A helical surface that mixes charged side chains with hydrophobic ones poses a double problem: a binder has to cover the nonpolar patches without burying charges that lack a partner. The site on this target, a DUF1617 domain-containing protein from Actinomycetes, was such a surface, and the binder was a 112-residue nanobody. All structures and effects were determined by computation, not by experiment.

Target sequence: MRIMLANQYLQPVAELLTEMPLKASQSRARSKLLTLVTQALARFGEDEYELVAEYAARDDNGAPLLDSDGTFRLANPDQAAEFMTARTRLLESLAEVSGPTYDTHLTDLKTLLDSYDGELSGQTAEAYDVLYDAIEAASGKEHQ

Starting nanobody: EVQLVESGGGLVQAGGSLRLSCVASGIGADLRSAAWYRQPPGNERDWVATINFPRITYADSVKGRFTVSRDNAKNTLYLQMNSLEPEDTATYYCWDTKNDIWGQGTLVTVSS

Predicted structure:
């Protein structure tokens, strides 16, 4: 399995997958994809931490000063626009969601998404569309 | 080499509380990217919560009852479980998502 998702959708996709009430067979497909998304989210989290550490004010031990909610102060306030540009690029960058899986996994995921009738908000609705398109793109390549 | 050891499980009455710990050892074990899963008897592992520091996300079934926290100095991830119900009975696992390492699990039994 290999699908591509922008980093900004990894968390909303994980939330969408987690909240689906599913039959046992569909639940297996969802759970195995959620594992791969969670690993991609870990890699994005490392990249996000490294970006913050590059710009953040630091404590006496040289560690980035982060509040409990992850907010921070810039070491150099003149770099605010530079930081925002770099963060936007990171959020829009494609993450590879990949790993070993079973032969019908993509087909099962498409069936699961086609049958999903839960309520979706703006960000979650966009995550659904992005996931659906990513699965379709991966399915088309496998048939070629 | 990263190793994870969960602890703090046990028998508790419905409505009670437990705090689970996951202690990581080894180079690169910081638990900034980690998750809690649980396996009810006879079922597959279910997602409980994920931390991608500083973000923490919870399954709907545990929101408001369970809290993840992390002690960097002790290299320890916690799961505070409040308002426990019999449906929370499971073996609870810690997963280091960065290194793809699982602990051995700790059993939580919630009696009525």
């Amino acid at each position: 399995m290999r699908i591509m998702l922008a980093n900004q959708y990894l968390q909303p996709v994980a939330e969408l997958l987690t909240e689906m009430p599913l039959k046992a067979s569909q639940s297996r497909a969802r759970s195995k994809l959620l594992t791969l998304v969670t690993q991609a989210l870990a890699r994005f989290g490392e990249d996000e931490y490294e970006l913050v550490a590059e710009y953040a004010a630091r404590d006496d031990n040289g560690a980035p000063l982060l509040d409990s909610d992850g907010t921070f102060r810039l070491a150099n306030p003149d770099q605010a626009a530079e930081f925002m540009t770099a963060r936007t690029r990171l959020l829009e960058s494609l993450a590879e969601v990949s790993g070993p899986t079973y032969d019908t996994h993509l087909t099962d995921l498409k069936t699961l998404l086609d049958s999903y009738d839960g309520e979706l908000s703006g960000q979650t609705a966009e995550a659904y569309d992005v996931l659906y398109d990513a699965i379709e793109a991966a399915s088309g390549k496998e048939h070629q | 080499e990263v190793q994870l050891v969960e602890s703090g499980g046990g028998l508790v009455q419905a409505g009670g509380s437990l705090r689970l710990s996951c202690v990581a050892s080894g180079i690169g074990a910081d638990l900034r990217s980690a998750a809690w899963y649980r396996q009810p008897p006879g079922n597959e592992r279910d997602w409980v919560a994920t931390i991608n520091f500083p973000r923490i996300t919870y399954a709907d079934s545990v929101k408001g009852r369970f809290t993840v926290s992390r002690d960097n100095a002790k290299n320890t991830l916690y799961l505070q479980m409040n308002s426990l119900e019999p449906e929370d009975t499971a073996t609870y696992y810690c997963w280091d998502t960065k290194n793809d390492i699982w602990g051995q699990g700790t059993l939580v039994t919630v009696s009525s």

Each mutant was built on the best design so far, the incumbent, and compared with it. The first incumbent was the starting nanobody, which could not be placed reliably on the target.

W95F/T97R was evaluated first and was predicted to bind more weakly than the incumbent. A smaller aromatic ring and a long cationic side chain in CDR3 left the binding mode unresolved, so no contact explained the loss.

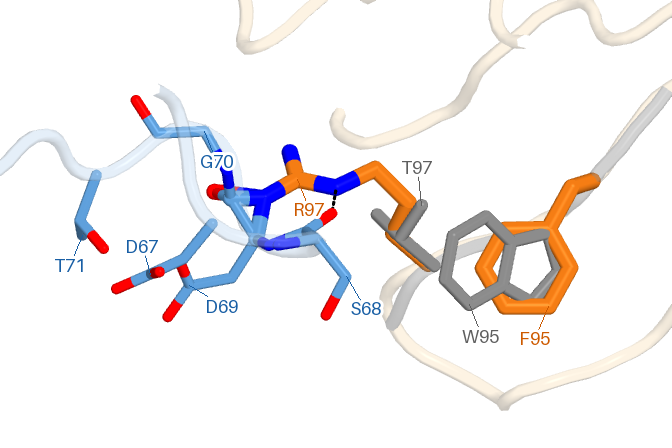
Overlay of W95F/T97R with target residues Asp67 to Thr71, showing old side chains in gray, new ones in orange and target residues in blue. In every panel, a dashed line is a polar contact in that particular model; the text goes by what most predictions agree on, which may be fewer bonds.

With the incumbent as the baseline, N52L/F53Y/T57Y/K98Y lowered predicted affinity. It brought a leucine and three tyrosines into CDR2 and CDR3. Such side chains are common at interfaces, but here they established no dependable contacts.

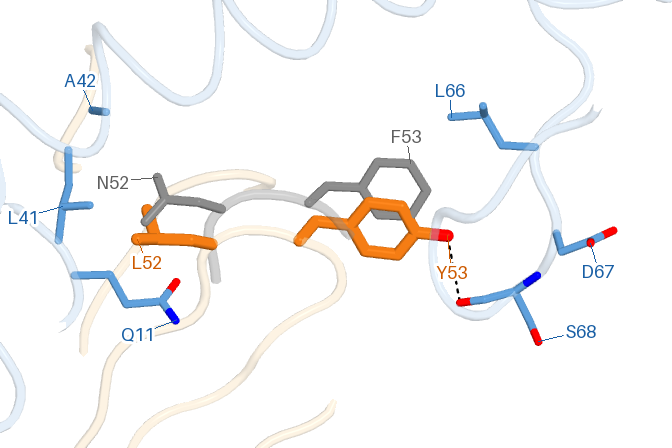
N52L and F53Y with target Gln11, Leu41, Ala42 and Leu66.

When R32I/D100F was introduced, modelled binding was impaired. One charge each in CDR1 and CDR3 gave way to a hydrophobic side chain, and the nanobody's placement remained uncertain.

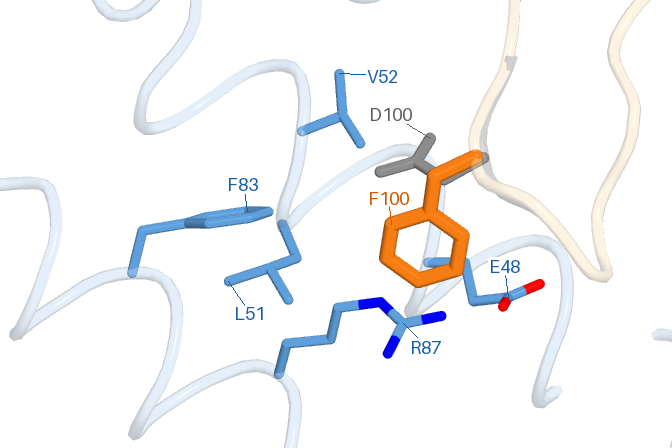
Overlay of D100F with target Glu48, Leu51, Val52, Phe83 and Arg87.

The R32V/T50Q/N52M/R55G mutant was predicted to be a worse binder than the incumbent. Removing two arginines may have reduced attraction to the target's glutamates, although no trustworthy complex was available to support that inference.

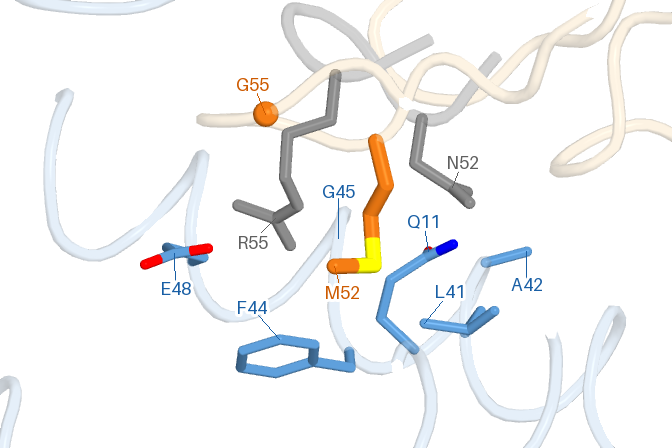
N52M and R55G with target Gln11, Ala42, Phe44, Gly45 and Glu48.

Once R32Y/P54A/W95S/T97L was in the sequence, computed affinity was lower. The replacements touched all three CDRs without yielding a defined interface, and none could be blamed individually.

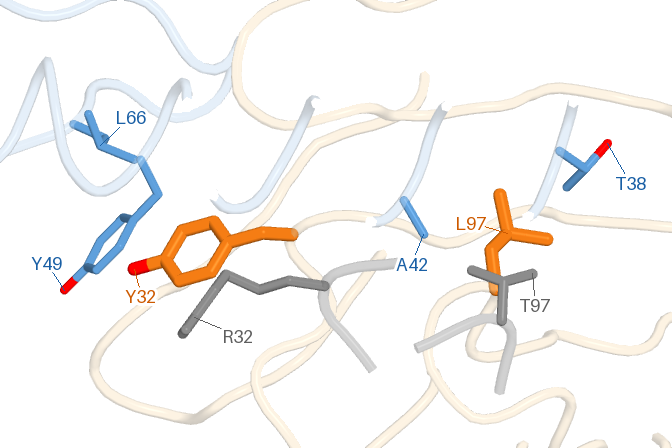
R32Y and T97L with target Thr38, Ala42, Tyr49 and Leu66.

On evaluation, W95S/K98N was expected to bind more weakly than the incumbent. CDR3 exchanged an indole and a positive charge for small polar groups, and the binding mode was again unresolved.

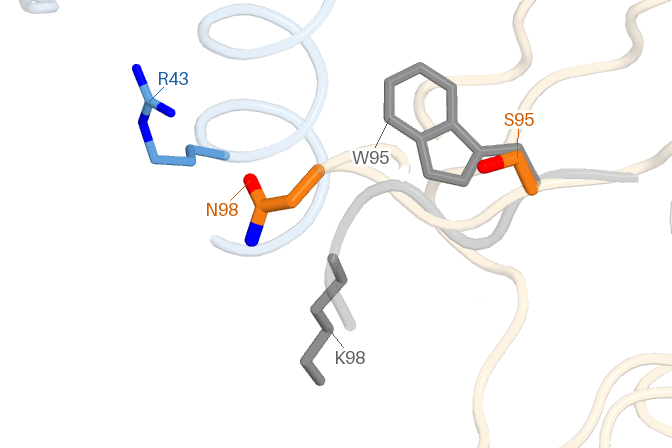
Overlay of W95S/K98N with target Arg43.

Relative to the incumbent, T57K/W95T reduced predicted affinity. It added a charge to CDR2 and removed an aromatic ring from CDR3, with no reliable contacts to interpret. The starting nanobody was still the incumbent.

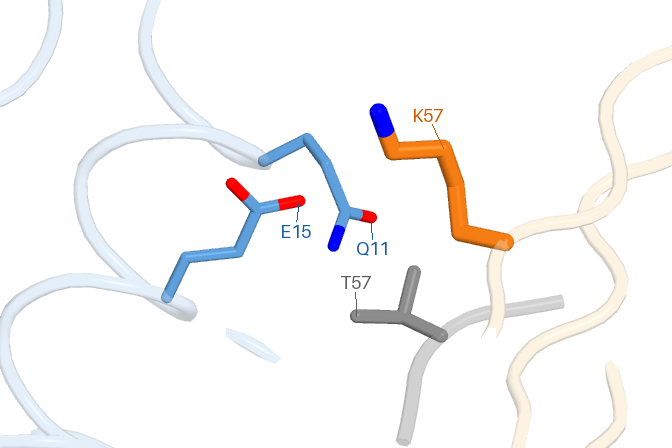
T57K with target Gln11 and Glu15.

Introducing T97A improved modelled binding. The nanobody now adopted a defined position, with Ala97 of CDR3 resting against target Ala42. Threonine branches close to the backbone, so trimming it to a methyl group probably allowed the loop to approach the target helix. This mutant became the incumbent.

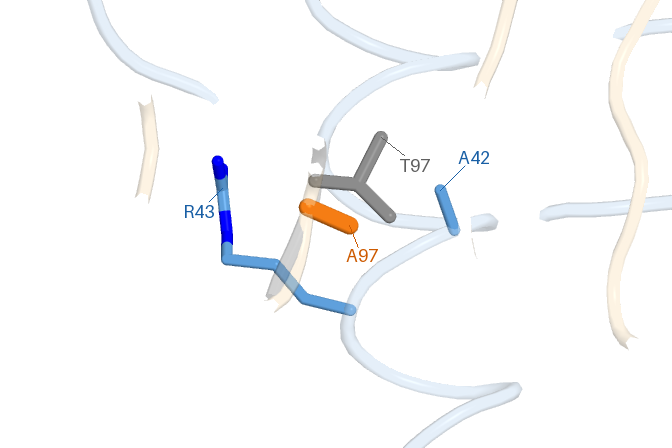
Overlay of T97A with target Ala42 and Arg43.

The R32W/R55Y mutant was predicted to be a far worse binder than the incumbent. Arg32 of CDR1 had formed a salt bridge with target Glu46 and lain against target Tyr49, while Arg55 of CDR2 had paired with target Glu48. Neutral aromatic rings could not reproduce those ion pairs, and the defined binding mode disappeared. Charge pairing therefore seemed important, though the two losses could not be separated. Both arginines were kept.

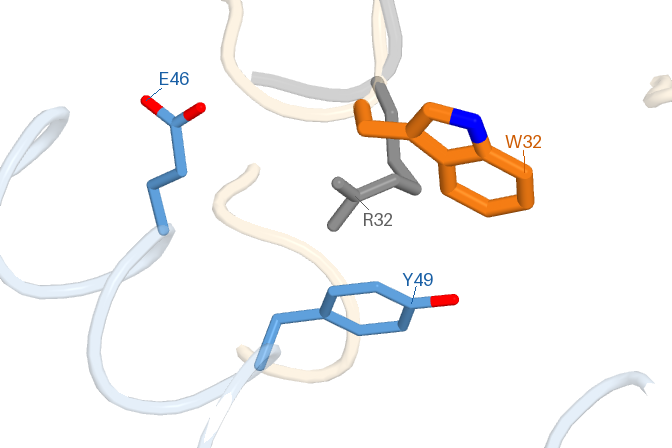
R32W with target Glu46 and Tyr49.

With F53I/P54L in the sequence, computed affinity was much higher. In CDR2, Phe53 had made no consistent contact, whereas Ile53 packed against target Tyr49. Pro54 had touched target Ser68 and Gly70, while Leu54 reached target Glu48, Tyr49, Val52 and Leu66. The aliphatic pair apparently suited this largely hydrophobic patch, and removing proline may also have freed the backbone, but neither replacement was tested alone.

The interface shifted elsewhere too. Binder Thr57 met target Gln11, and binder Glu44 moved its packing from target Lys32 to Ser31. Binder Ser33 lost its packing against target Glu46, binder Arg45 lost a backbone hydrogen bond to target Thr35, and binder Asp60 approached the like-charged target Glu19. Despite these possible costs, the mutant became the incumbent.

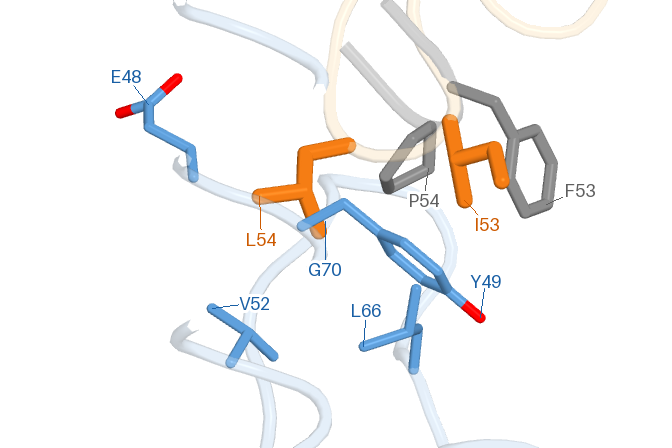
Overlay of F53I/P54L with target Glu48, Tyr49, Val52, Leu66 and Gly70.

T57L was evaluated next and was predicted to bind about as strongly as the incumbent. Leucine touched target Gln11 just as threonine had. Binder Ser33 gained contacts with target Ala42 and Glu46, including a backbone hydrogen bond to the latter. However, binder Thr50 and Asn52 lost their contacts with target Ala42, and binder Leu54 left target Tyr49. The gains and losses seemed to cancel, and the replacement was not adopted.

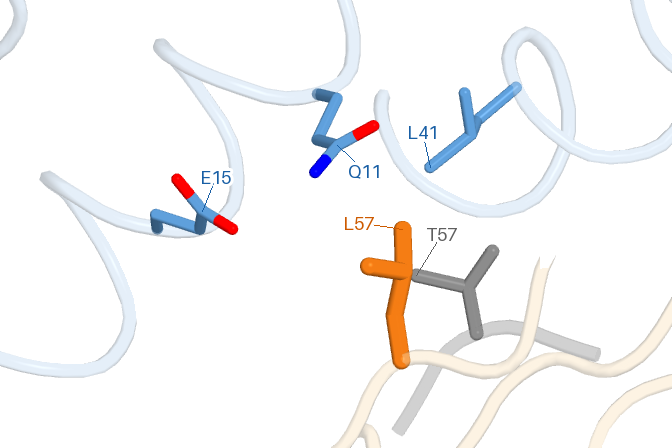
T57L with target Gln11, Glu15 and Leu41.

Against the same incumbent, I56T kept predicted affinity near baseline. Neither side chain at this CDR2 position engaged the target consistently, which probably explained the tolerance. Ile56 stayed.

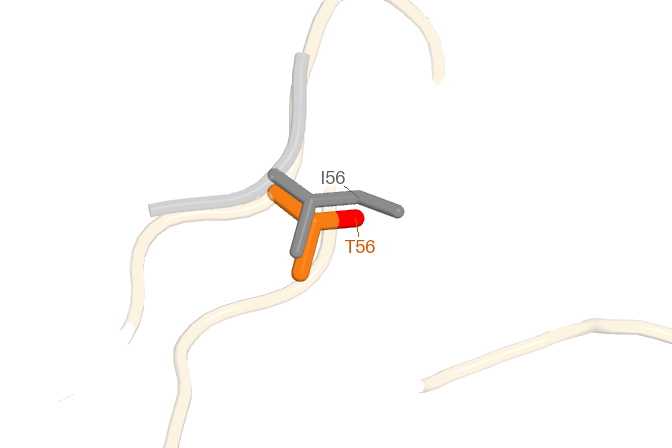
I56T, with no target residue close enough to be drawn.

When W95T/A97I was introduced, modelled binding was severely impaired. In CDR3, Trp95 had covered target Gln39 and Ala42, and Ala97 had just grazed the latter. The mutant could no longer be placed reliably and was discarded. Lost aromatic packing, crowding by the branched isoleucine, or both could have been responsible.

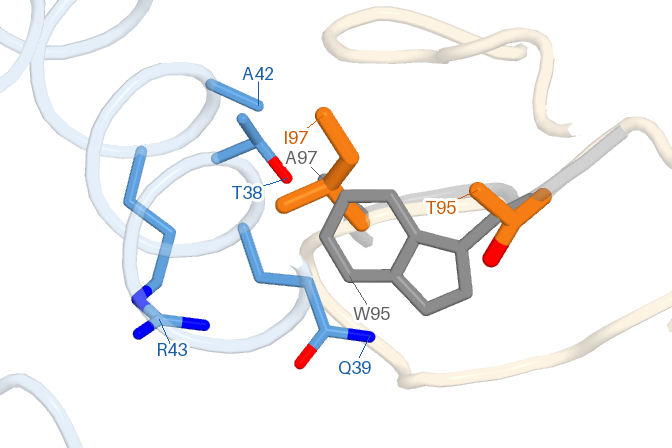
Overlay of W95T/A97I with target Thr38, Gln39, Ala42 and Arg43.

The N52T/T57L/W95Y/N99R mutant was predicted to be a better binder than the incumbent. In CDR2, Thr52 still lay against target Gly45 but lacked the hydrogen bond that Asn52 had made to the backbone of target Ala42. Leu57 reached target Leu41 as well as Gln11. In CDR3, Tyr95 retained contact with target Gln39 but not Ala42, and Arg99, like the asparagine before it, found no regular partner.

Elsewhere, binder Ser33 packed against target Ala42 and hydrogen-bonded to its backbone, and binder Arg32 gained a salt bridge with target Glu50. Binder Glu44, Thr50 and Leu54 lost packing against target Ser31, Ala42 and Tyr49, respectively. Because T57L alone had been neutral, the gain presumably required at least one other replacement, perhaps through better seating of CDR1. All four were carried forward.

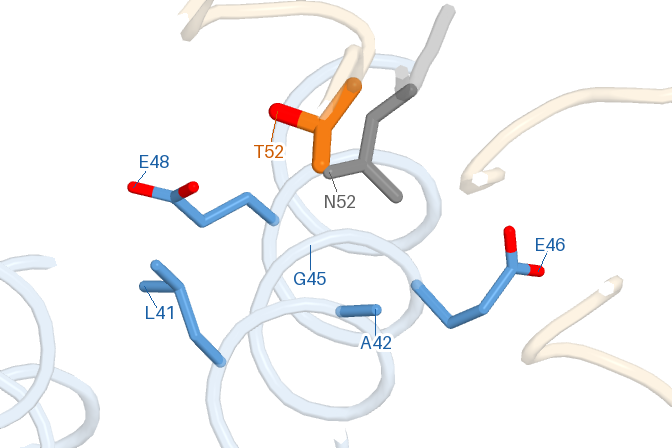
N52T with target Leu41, Ala42, Gly45, Glu46 and Glu48.

Once A59S was in the sequence, computed affinity was essentially unchanged. Both residues at this CDR2 position only brushed target Thr18, so the added hydroxyl apparently had little to offer. Ala59 was retained.

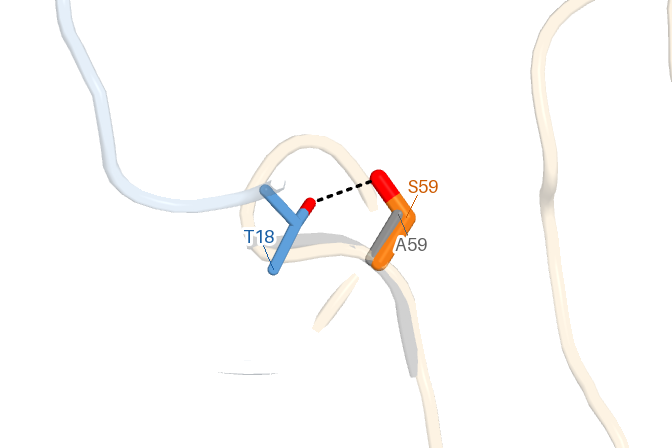
A59S with target Thr18.

On evaluation, A97K was expected to bind far more weakly than the incumbent. Binder Ala97 had sat against target Ala42, and with lysine in its place the binding mode was lost. Threonine, arginine, leucine and isoleucine had also appeared here only in designs without a defined interface, which suggested room for little more than a methyl group. Alanine was kept.

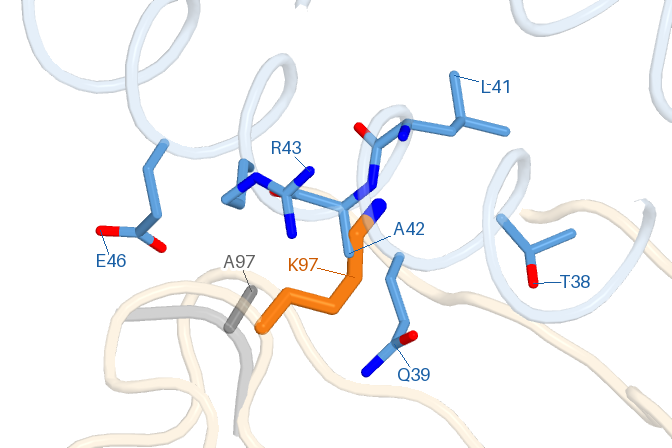
Overlay of A97K with target Gln39, Ala42, Arg43 and Glu46.

The best design overall carried N52T/F53I/P54L/T57L/W95Y/T97A/N99R. It had a confidently modelled interface and was predicted to bind far better than the starting nanobody.

Final sequence: EVQLVESGGGLVQAGGSLRLSCVASGIGADLRSAAWYRQPPGNERDWVATITILRILYADSVKGRFTVSRDNAKNTLYLQMNSLEPEDTATYYCYDAKRDIWGQGTLVTVSS

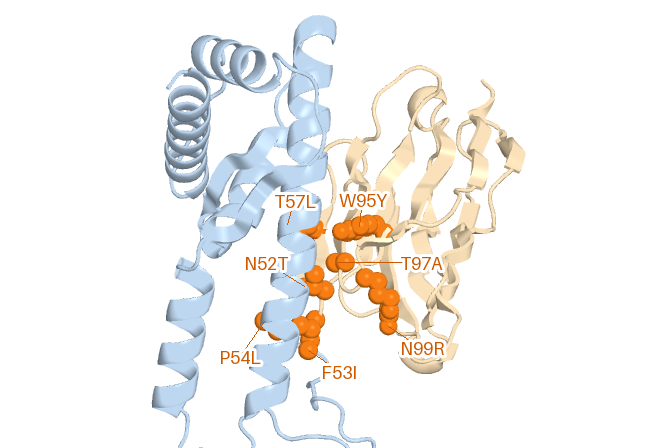
The final complex, with the target in pale blue, the binder in pale orange and side chains that differ from the start as orange spheres.

Taken together, the predictions favored a binder with alanine at position 97 against target Ala42, and aliphatic side chains at 53 and 54 over the patch around target Tyr49, Val52 and Leu66. They also favored arginines at binder positions 32 and 55, the first pairing with target Glu46 and Glu50 and the second with target Glu48. Binder Thr52, Leu57 and Tyr95 were supported only as part of a group, while Ser33 supplied hydrogen bonds to target Ala42 and Glu46.

The framework, which was never varied, completed the modelled interface. Its Tyr37 and Trp47 lay around target Thr38, and its Glu44 formed salt bridges with target Arg28 and Lys32. The replacements tried at binder positions 56 and 59 made little difference. The predictions argued most strongly against enlarging binder residue 97 and against trading both arginines for neutral aromatic rings.